User: The target is the tyrosine recombinase XerD from Betaproteobacteria, and the binder is a minibinder.

Target sequence: MVDNQVENYLNEQQLDRLLDVLKTDRNRTVCHILMFLLSTGARLNEALTATWKNINEEGRVWKVDAKRSKSKKPRSIPLNDSAMWVLGELKSRGQSEYLFPSPVTGKPYTAIRWEWYRIREQAGLDLRIHDLRHTFASFLVSNGRSLFEVQQILGHSDPKVTMRYAHLSAKALQEAANAGSMIVKAAG

Starting binder sequence: PSERTIREARERARVYYRILKRLEPEAVHDGEIDEKPLSEIIGAVRQVYPELSEAQVREIVQEVARE

Structure prediction before any mutation:
Amino acid sequence: MVDNQVENYLNEQQLDRLLDVLKTDRNRTVCHILMFLLSTGARLNEALTATWKNINEEGRVWKVDAKRSKSKKPRSIPLNDSAMWVLGELKSRGQSEYLFPSPVTGKPYTAIRWEWYRIREQAGLDLRIHDLRHTFASFLVSNGRSLFEVQQILGHSDPKVTMRYAHLSAKALQEAANAGSMIVKAAG
Amino acid sequence: PSERTIREARERARVYYRILKRLEPEAVHDGEIDEKPLSEIIGAVRQVYPELSEAQVREIVQEVARE
């Protein structure tokens, strides 16, 4: 029988529950990281190490530093309205080189798994952080984006990796003109 | 630090410890926690309560583990 691990992403009810927790949880920095992952489809480490110098807010693009992977070239991630909203909430602008500095060290978090475990339990979920990236990808395909577009945004060097979402392209582009996943703007 | 801060940090530590026992039972021995998950949990508490020192939070987490 087919292993359904490729289908681990949030449905609308699960996403609503997660967003409710993220809006109210006291750990604002980790919640903003999670919202940013949901809004960009970025890998966790890309978000944790993100710096303001790599953000072009006027151009709405985030250039991921090639130094994160010796074998990878620089990658540009477009910033949709939800991602731009998250950036607008960050108090690190002008205060830190990093988007999401630890309030204890001033440097990037090395791990957020215990906060993720707590938050997902509070939301009644049993998903990995990487499943937030799958959720973003699933929303793109479900809203009528081509697999090529998804491949480019997610930075898949092998198109076979993106093919896991192929079955989601059925729903018509007409119903969902918004090309990105829309993450509810969290209350400040 | 206030008594409210300490009480809230302890309650948060209880949540992490319960999760640790469920997901990584091998990391807990007779109320002692392996250093790697212990250090991570201390950091997670301090992310919310940065006014507490590493030593203060370490003591809180270890007390929770021995309840």

Model: All structures and changes in binding discussed here are computed predictions, not measurements.

User: The first candidate carries L23->F and P50->N. Binder L23, on helix 1, packs against the target's Y117, while loop residue P50 grazes the target's P103 and V104. What happens?

Model: The pair is expected to reduce affinity. F23 loses Y117 and only brushes the target's R120, while N50 keeps proline's faint contacts. Lost packing may be the cost, though replacing a rigid proline could also matter. The starting design remains the current lead.

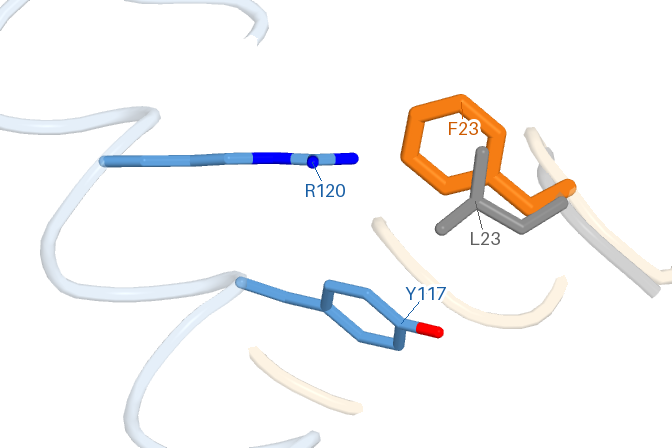
L23->F beside the target's Y117 and R120, with the old side chain gray, the new one orange and target residues blue. In every panel, a dashed line is a polar contact in that particular model; the description keeps to bonds found in a majority of the models.

User: What about I19->R with R22->H on helix 1? I19 rests against the target's W114, Y117, R118 and E121, and R22 forms a salt bridge with that glutamate.

Model: The calculation disfavors this candidate. R19 keeps W114 and Y117 but brings positive charge near the target's R120, and H22 has no stable contact. Repulsion and the missing salt bridge could both contribute.

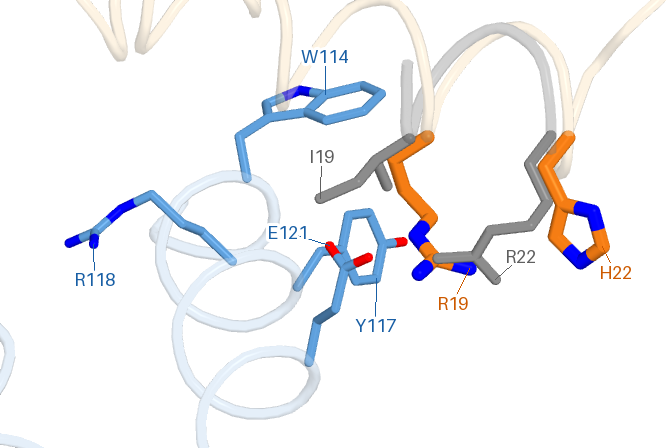
I19->R and R22->H with the target's W114, Y117, R118 and E121.

User: V48, on helix 2, packs against the target's R26 and N27. How does V48->A fare?

Model: It is expected to reduce affinity. A48 makes a backbone hydrogen bond to R26. Elsewhere in the binder, P50 settles against the target's P103, and E51 replaces E8 as the salt-bridge partner of R26. These gains apparently fail to make up for valine's nonpolar packing.

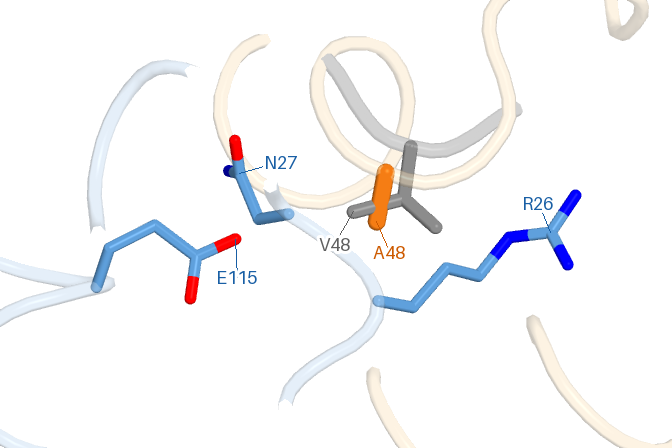
V48->A with the target's R26, N27 and E115.

User: Suppose L20->F and L23->G come together. These helix 1 leucines lie against the target's W114 and Y117, respectively.

Model: That is strongly disfavored, and no reliable bound arrangement emerges. Phenylalanine may crowd W114, while glycine removes a packing side chain and tends to destabilize helices. Their effects cannot be separated here.

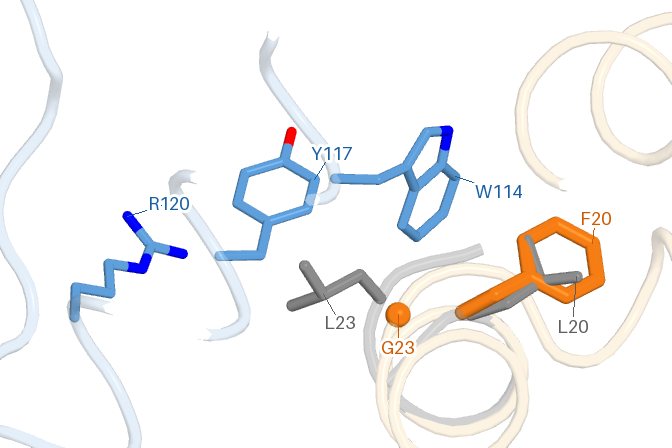
L20->F and L23->G with the target's W114, Y117 and R120.

User: And E8->K with Y16->S, also on helix 1? E8 pairs with the target's R26. Y16 packs against the target's W114, E115 and R118, and hydrogen bonds to E115.

Model: Predicted affinity falls. K8 puts like charge beside R26, and S16 hardly reaches W114. Binder R12 gains a salt bridge to the target's D25, and binder A44 packs against E115, but this seemingly cannot offset the charge reversal and the missing ring.

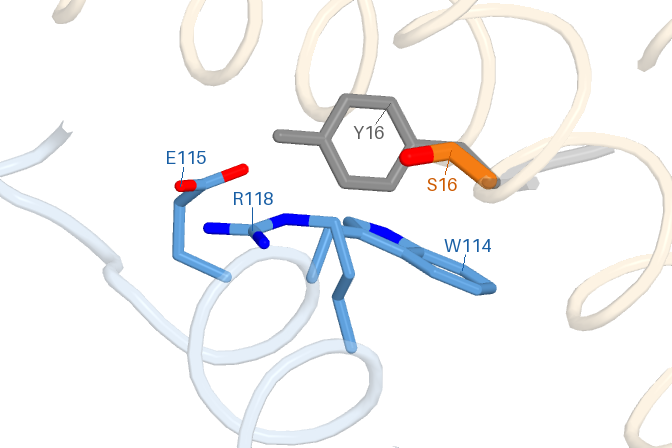
Y16->S with the target's W114, E115 and R118.

User: Another candidate combines L23->Y with R46->E. L23 contacts the target's Y117, and R46, on helix 2, leans on the target's V104.

Model: Affinity is expected to stay about the same, so the current lead is unchanged. Y23 keeps the Y117 packing and adds a hydrogen bond to the target's R120, while E46 mostly lets go of V104. A gain and a loss may cancel, or neither may matter much.

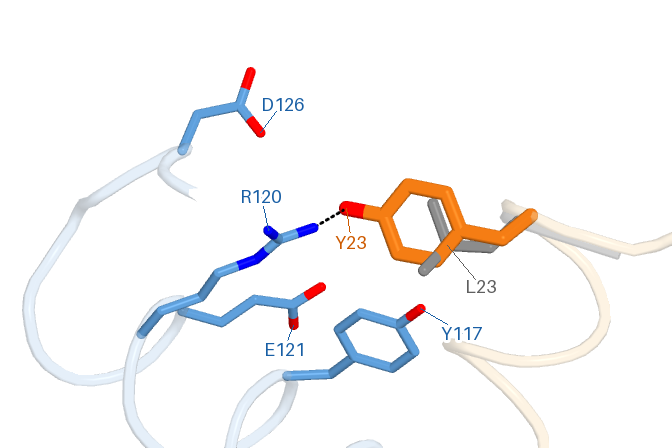
L23->Y with the target's Y117, R120, E121 and D126.

User: A44, on helix 2, makes only light contact with the target's W114 and E115. What does A44->L do?

Model: It is expected to reduce affinity sharply, and the binder cannot be placed with confidence. Alanine probably sits where the helix passes close to the target, leaving too little room for leucine.

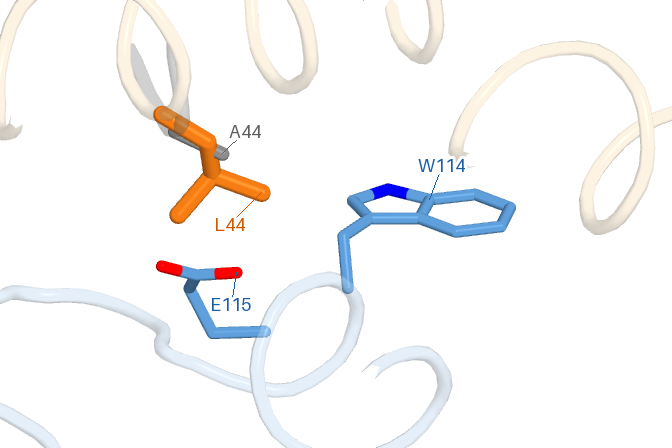
A44->L with the target's W114 and E115.

User: How about I19->L with I41->K? I19 touches the target's W114, Y117, R118 and E121, and I41 meets W114 from helix 2.

Model: The calculation strongly disfavors them and finds no dependable binding position. Lysine may put a charge into the nonpolar packing around W114, although leucine's different branching could also spoil the fit.

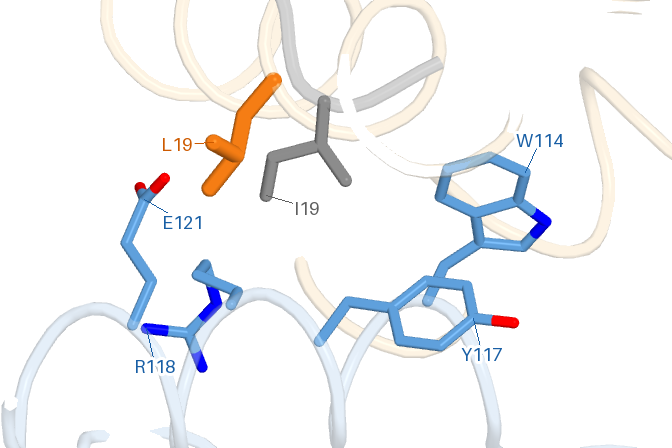
I19->L, laid onto the earlier design's pose, with the target's W114, Y117, R118 and E121.

User: What about L20->E alone, replacing a leucine that packs against the target's W114?

Model: A large loss of affinity is predicted, with no convincing model of the complex. A carboxylate is costly to bury and a poor substitute for leucine against a tryptophan ring, so this position likely needs a well-fitting hydrophobic side chain.

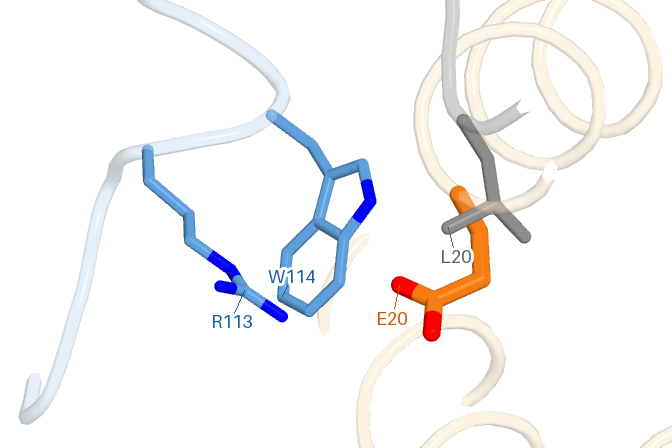
L20->E with the target's R113 and W114.

User: Consider R18->K with I41->V. R18, on helix 1, forms a salt bridge with the target's E121, and I41 packs against the target's W114.

Model: This candidate is disfavored. K18 keeps the charge but has no lasting contact, perhaps because lysine lacks arginine's reach and forked hydrogen bonding. V41 still meets W114, while binder V48 loses its packing on the target's R26. Either mutation could be responsible.

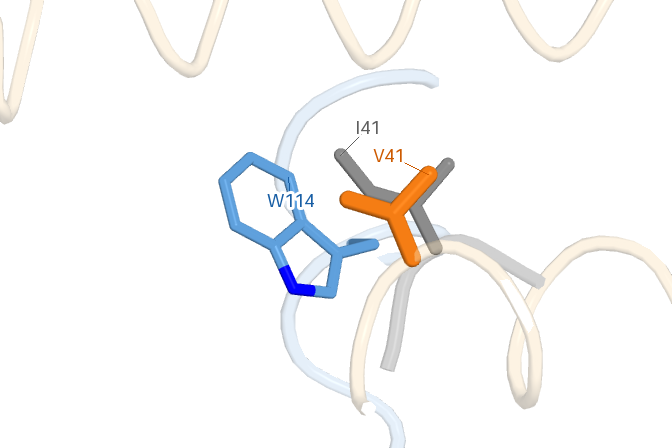
I41->V beside the target's W114.

User: E40, on helix 2, forms a salt bridge with the target's R113, and both packs against and hydrogen bonds to the target's W114. What follows from E40->A?

Model: The mutation is expected to reduce affinity. A40 retains only a glancing contact with W114. Glutamate appears well suited here because one side chain can engage both the arginine and the tryptophan.

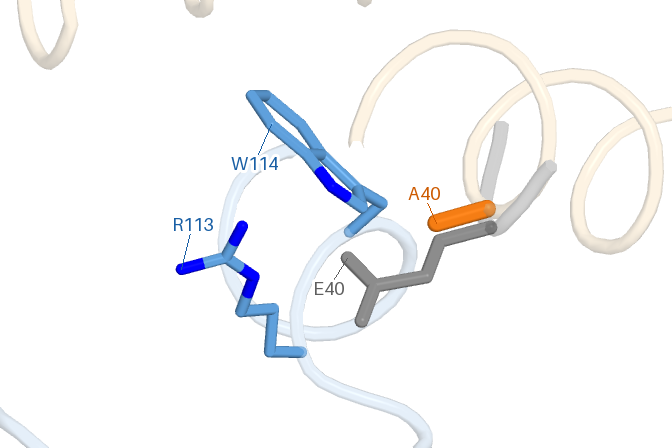
E40->A with the target's R113 and W114.

User: What if L20->A accompanies E40->F? Both original residues contact the target's W114, and E40 also pairs with the target's R113.

Model: Predicted affinity drops steeply, and the binder's placement becomes uncertain. Alanine likely leaves a gap beside W114, and phenylalanine cannot supply glutamate's polar bonds. Each position has already proved sensitive alone, so both may contribute.

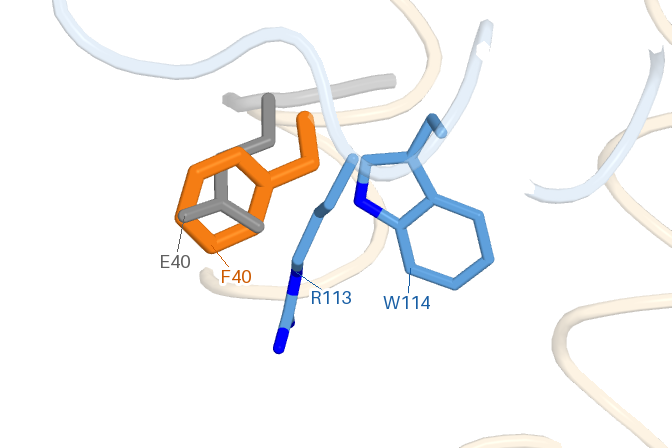
E40->F with the target's R113 and W114.

User: E24, in the loop after helix 1, also forms a salt bridge with the target's R113. How does E24->Y fare?

Model: It is expected to enhance affinity, and this candidate becomes the current lead. Y24 packs against the target's W114 and hydrogen bonds to its R113 and Y117. Covering more of the tryptophan is probably worth more than the salt bridge it replaces.

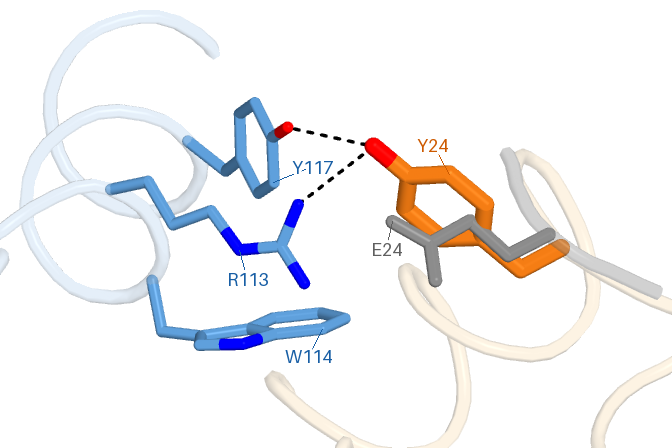
E24->Y with the target's R113, W114 and Y117.

User: On that background, what about E8->H with Q47->K? E8 now only skims the target's R26, and Q47, on helix 2, packs against the target's Y109.

Model: They are strongly disfavored, with no trustworthy bound structure. Lysine may fit poorly in glutamine's place, and both mutations make the binder less complementary in charge to an arginine-rich surface, but the cause is unresolved.

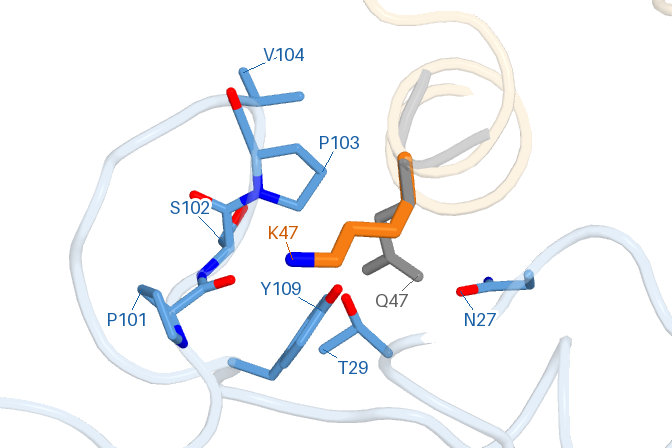
Q47->K, laid onto the earlier design's pose, with nearby target residues including N27, V104 and Y109.

User: Back at A44, with its light touch on the target's W114 and E115, what does A44->M do?

Model: It is expected to reduce affinity greatly. M44 does pack against the target's Y109, I112 and E115, but accommodating it may disturb the surrounding fit. Together with the leucine result, this suggests that the position needs to stay small.

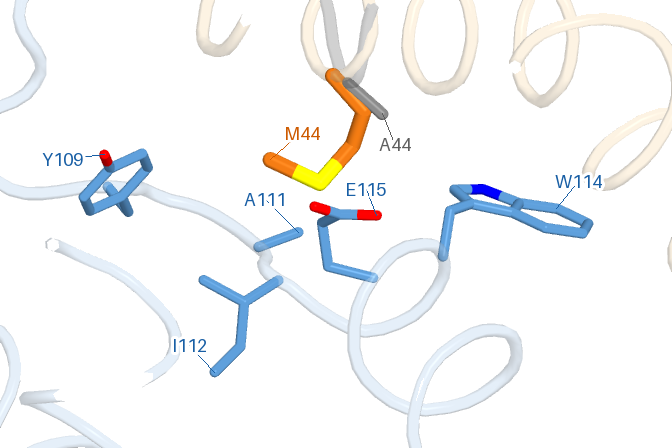
A44->M with the target's Y109, A111, I112, W114 and E115.

User: Its neighbor V45 has no consistent contact with the target. Does V45->I matter?

Model: The calculation disfavors it. I45 makes no consistent contact either, so the interface does not explain the result. The extra bulk might alter packing within the binder.

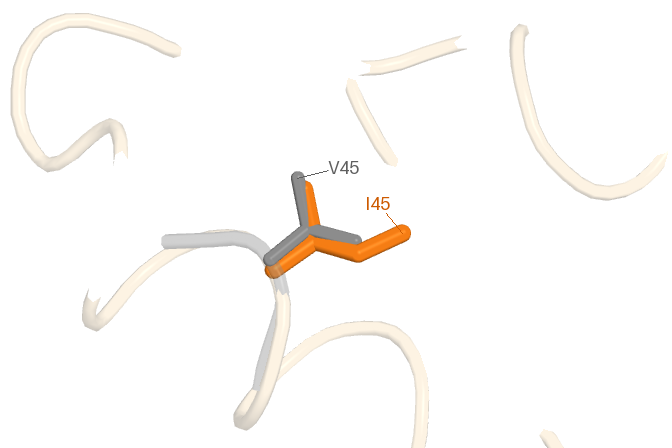
V45->I, with no target residue close enough to be drawn.

User: What about R4->E with Y24->F? R4, on helix 1, has no stable target contact. Y24 packs against the target's W114 and hydrogen bonds to its R113 and Y117.

Model: The pair is favored by the calculation, and both mutations enter the current lead. F24 gives up the hydrogen bonds and packs against both W114 and Y117, while binder I19 loses contact with the target's E121. The hydroxyl therefore seems dispensable. E4 stays clear of the target, but its negative charge could help at a distance, so neither mutation can take sole credit.

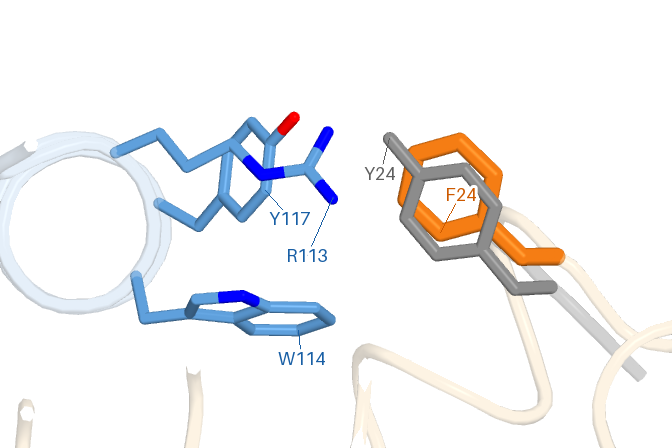
Y24->F with the target's R113, W114 and Y117.

User: And L23->K with A65->V? L23 packs against the target's Y117, while A65, on helix 3, makes no steady target contact.

Model: This combination is expected to enhance affinity and becomes the current lead. K23 still packs against Y117, plausibly through its hydrocarbon stem, although its charge lies near the target's R120. V65 remains away from the interface. These contacts do not explain the gain or show which mutation provides it.

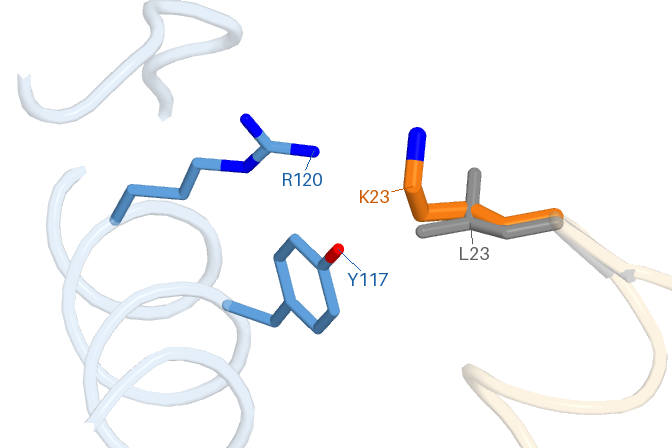
L23->K with the target's Y117 and R120.

User: Which design is best overall, and what does this target want from a binder?

Model: The best is that last candidate, which differs from the start by R4->E, L23->K, E24->F and A65->V. Its interface is modelled with confidence, and its predicted affinity is far better than the starting design's.

Final binder sequence: PSEETIREARERARVYYRILKRKFPEAVHDGEIDEKPLSEIIGAVRQVYPELSEAQVREIVQEVVRE

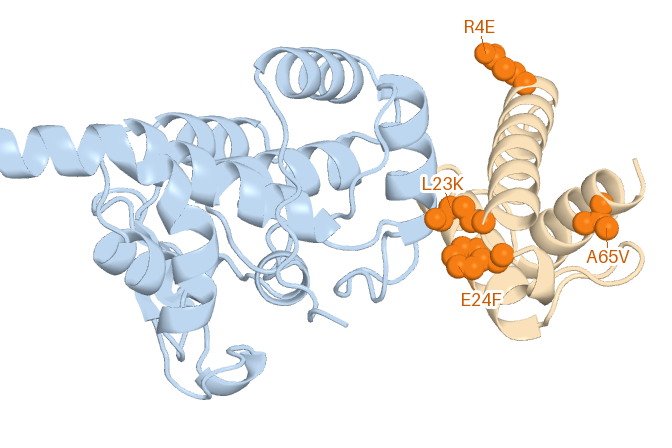
The whole final complex, with the target pale blue, the binder pale orange and side chains that differ from the start as orange spheres.

The predictions favor a close-fitting, largely nonpolar surface around the target's W114 and Y117. Binder Y16, I19, L20 and I41 surround the tryptophan, and an aromatic residue at position 24 extends that cover. Position 23 accepts varied chemistry, with leucine, tyrosine and lysine all reaching Y117.

Around this core, the favored designs keep complementary charges. Binder E40 pairs with the target's R113 and hydrogen bonds to W114, R12 pairs with the target's E115, and R18 and R22 pair with its E121. Of these, only E40 is tested alone. Along the target's loops, binder V48 and Y49 pack against R26, Q47 against Y109, R46 against V104 and P50 against P103.

The calculation argues against enlarging binder A44, putting an acid at L20, trimming E40 or V48 to alanine, and swapping V45 for isoleucine. With less certainty, since the mutations come in pairs, it also disfavors positive charge at binder positions 19, 41 and 47, and losing the ring of Y16.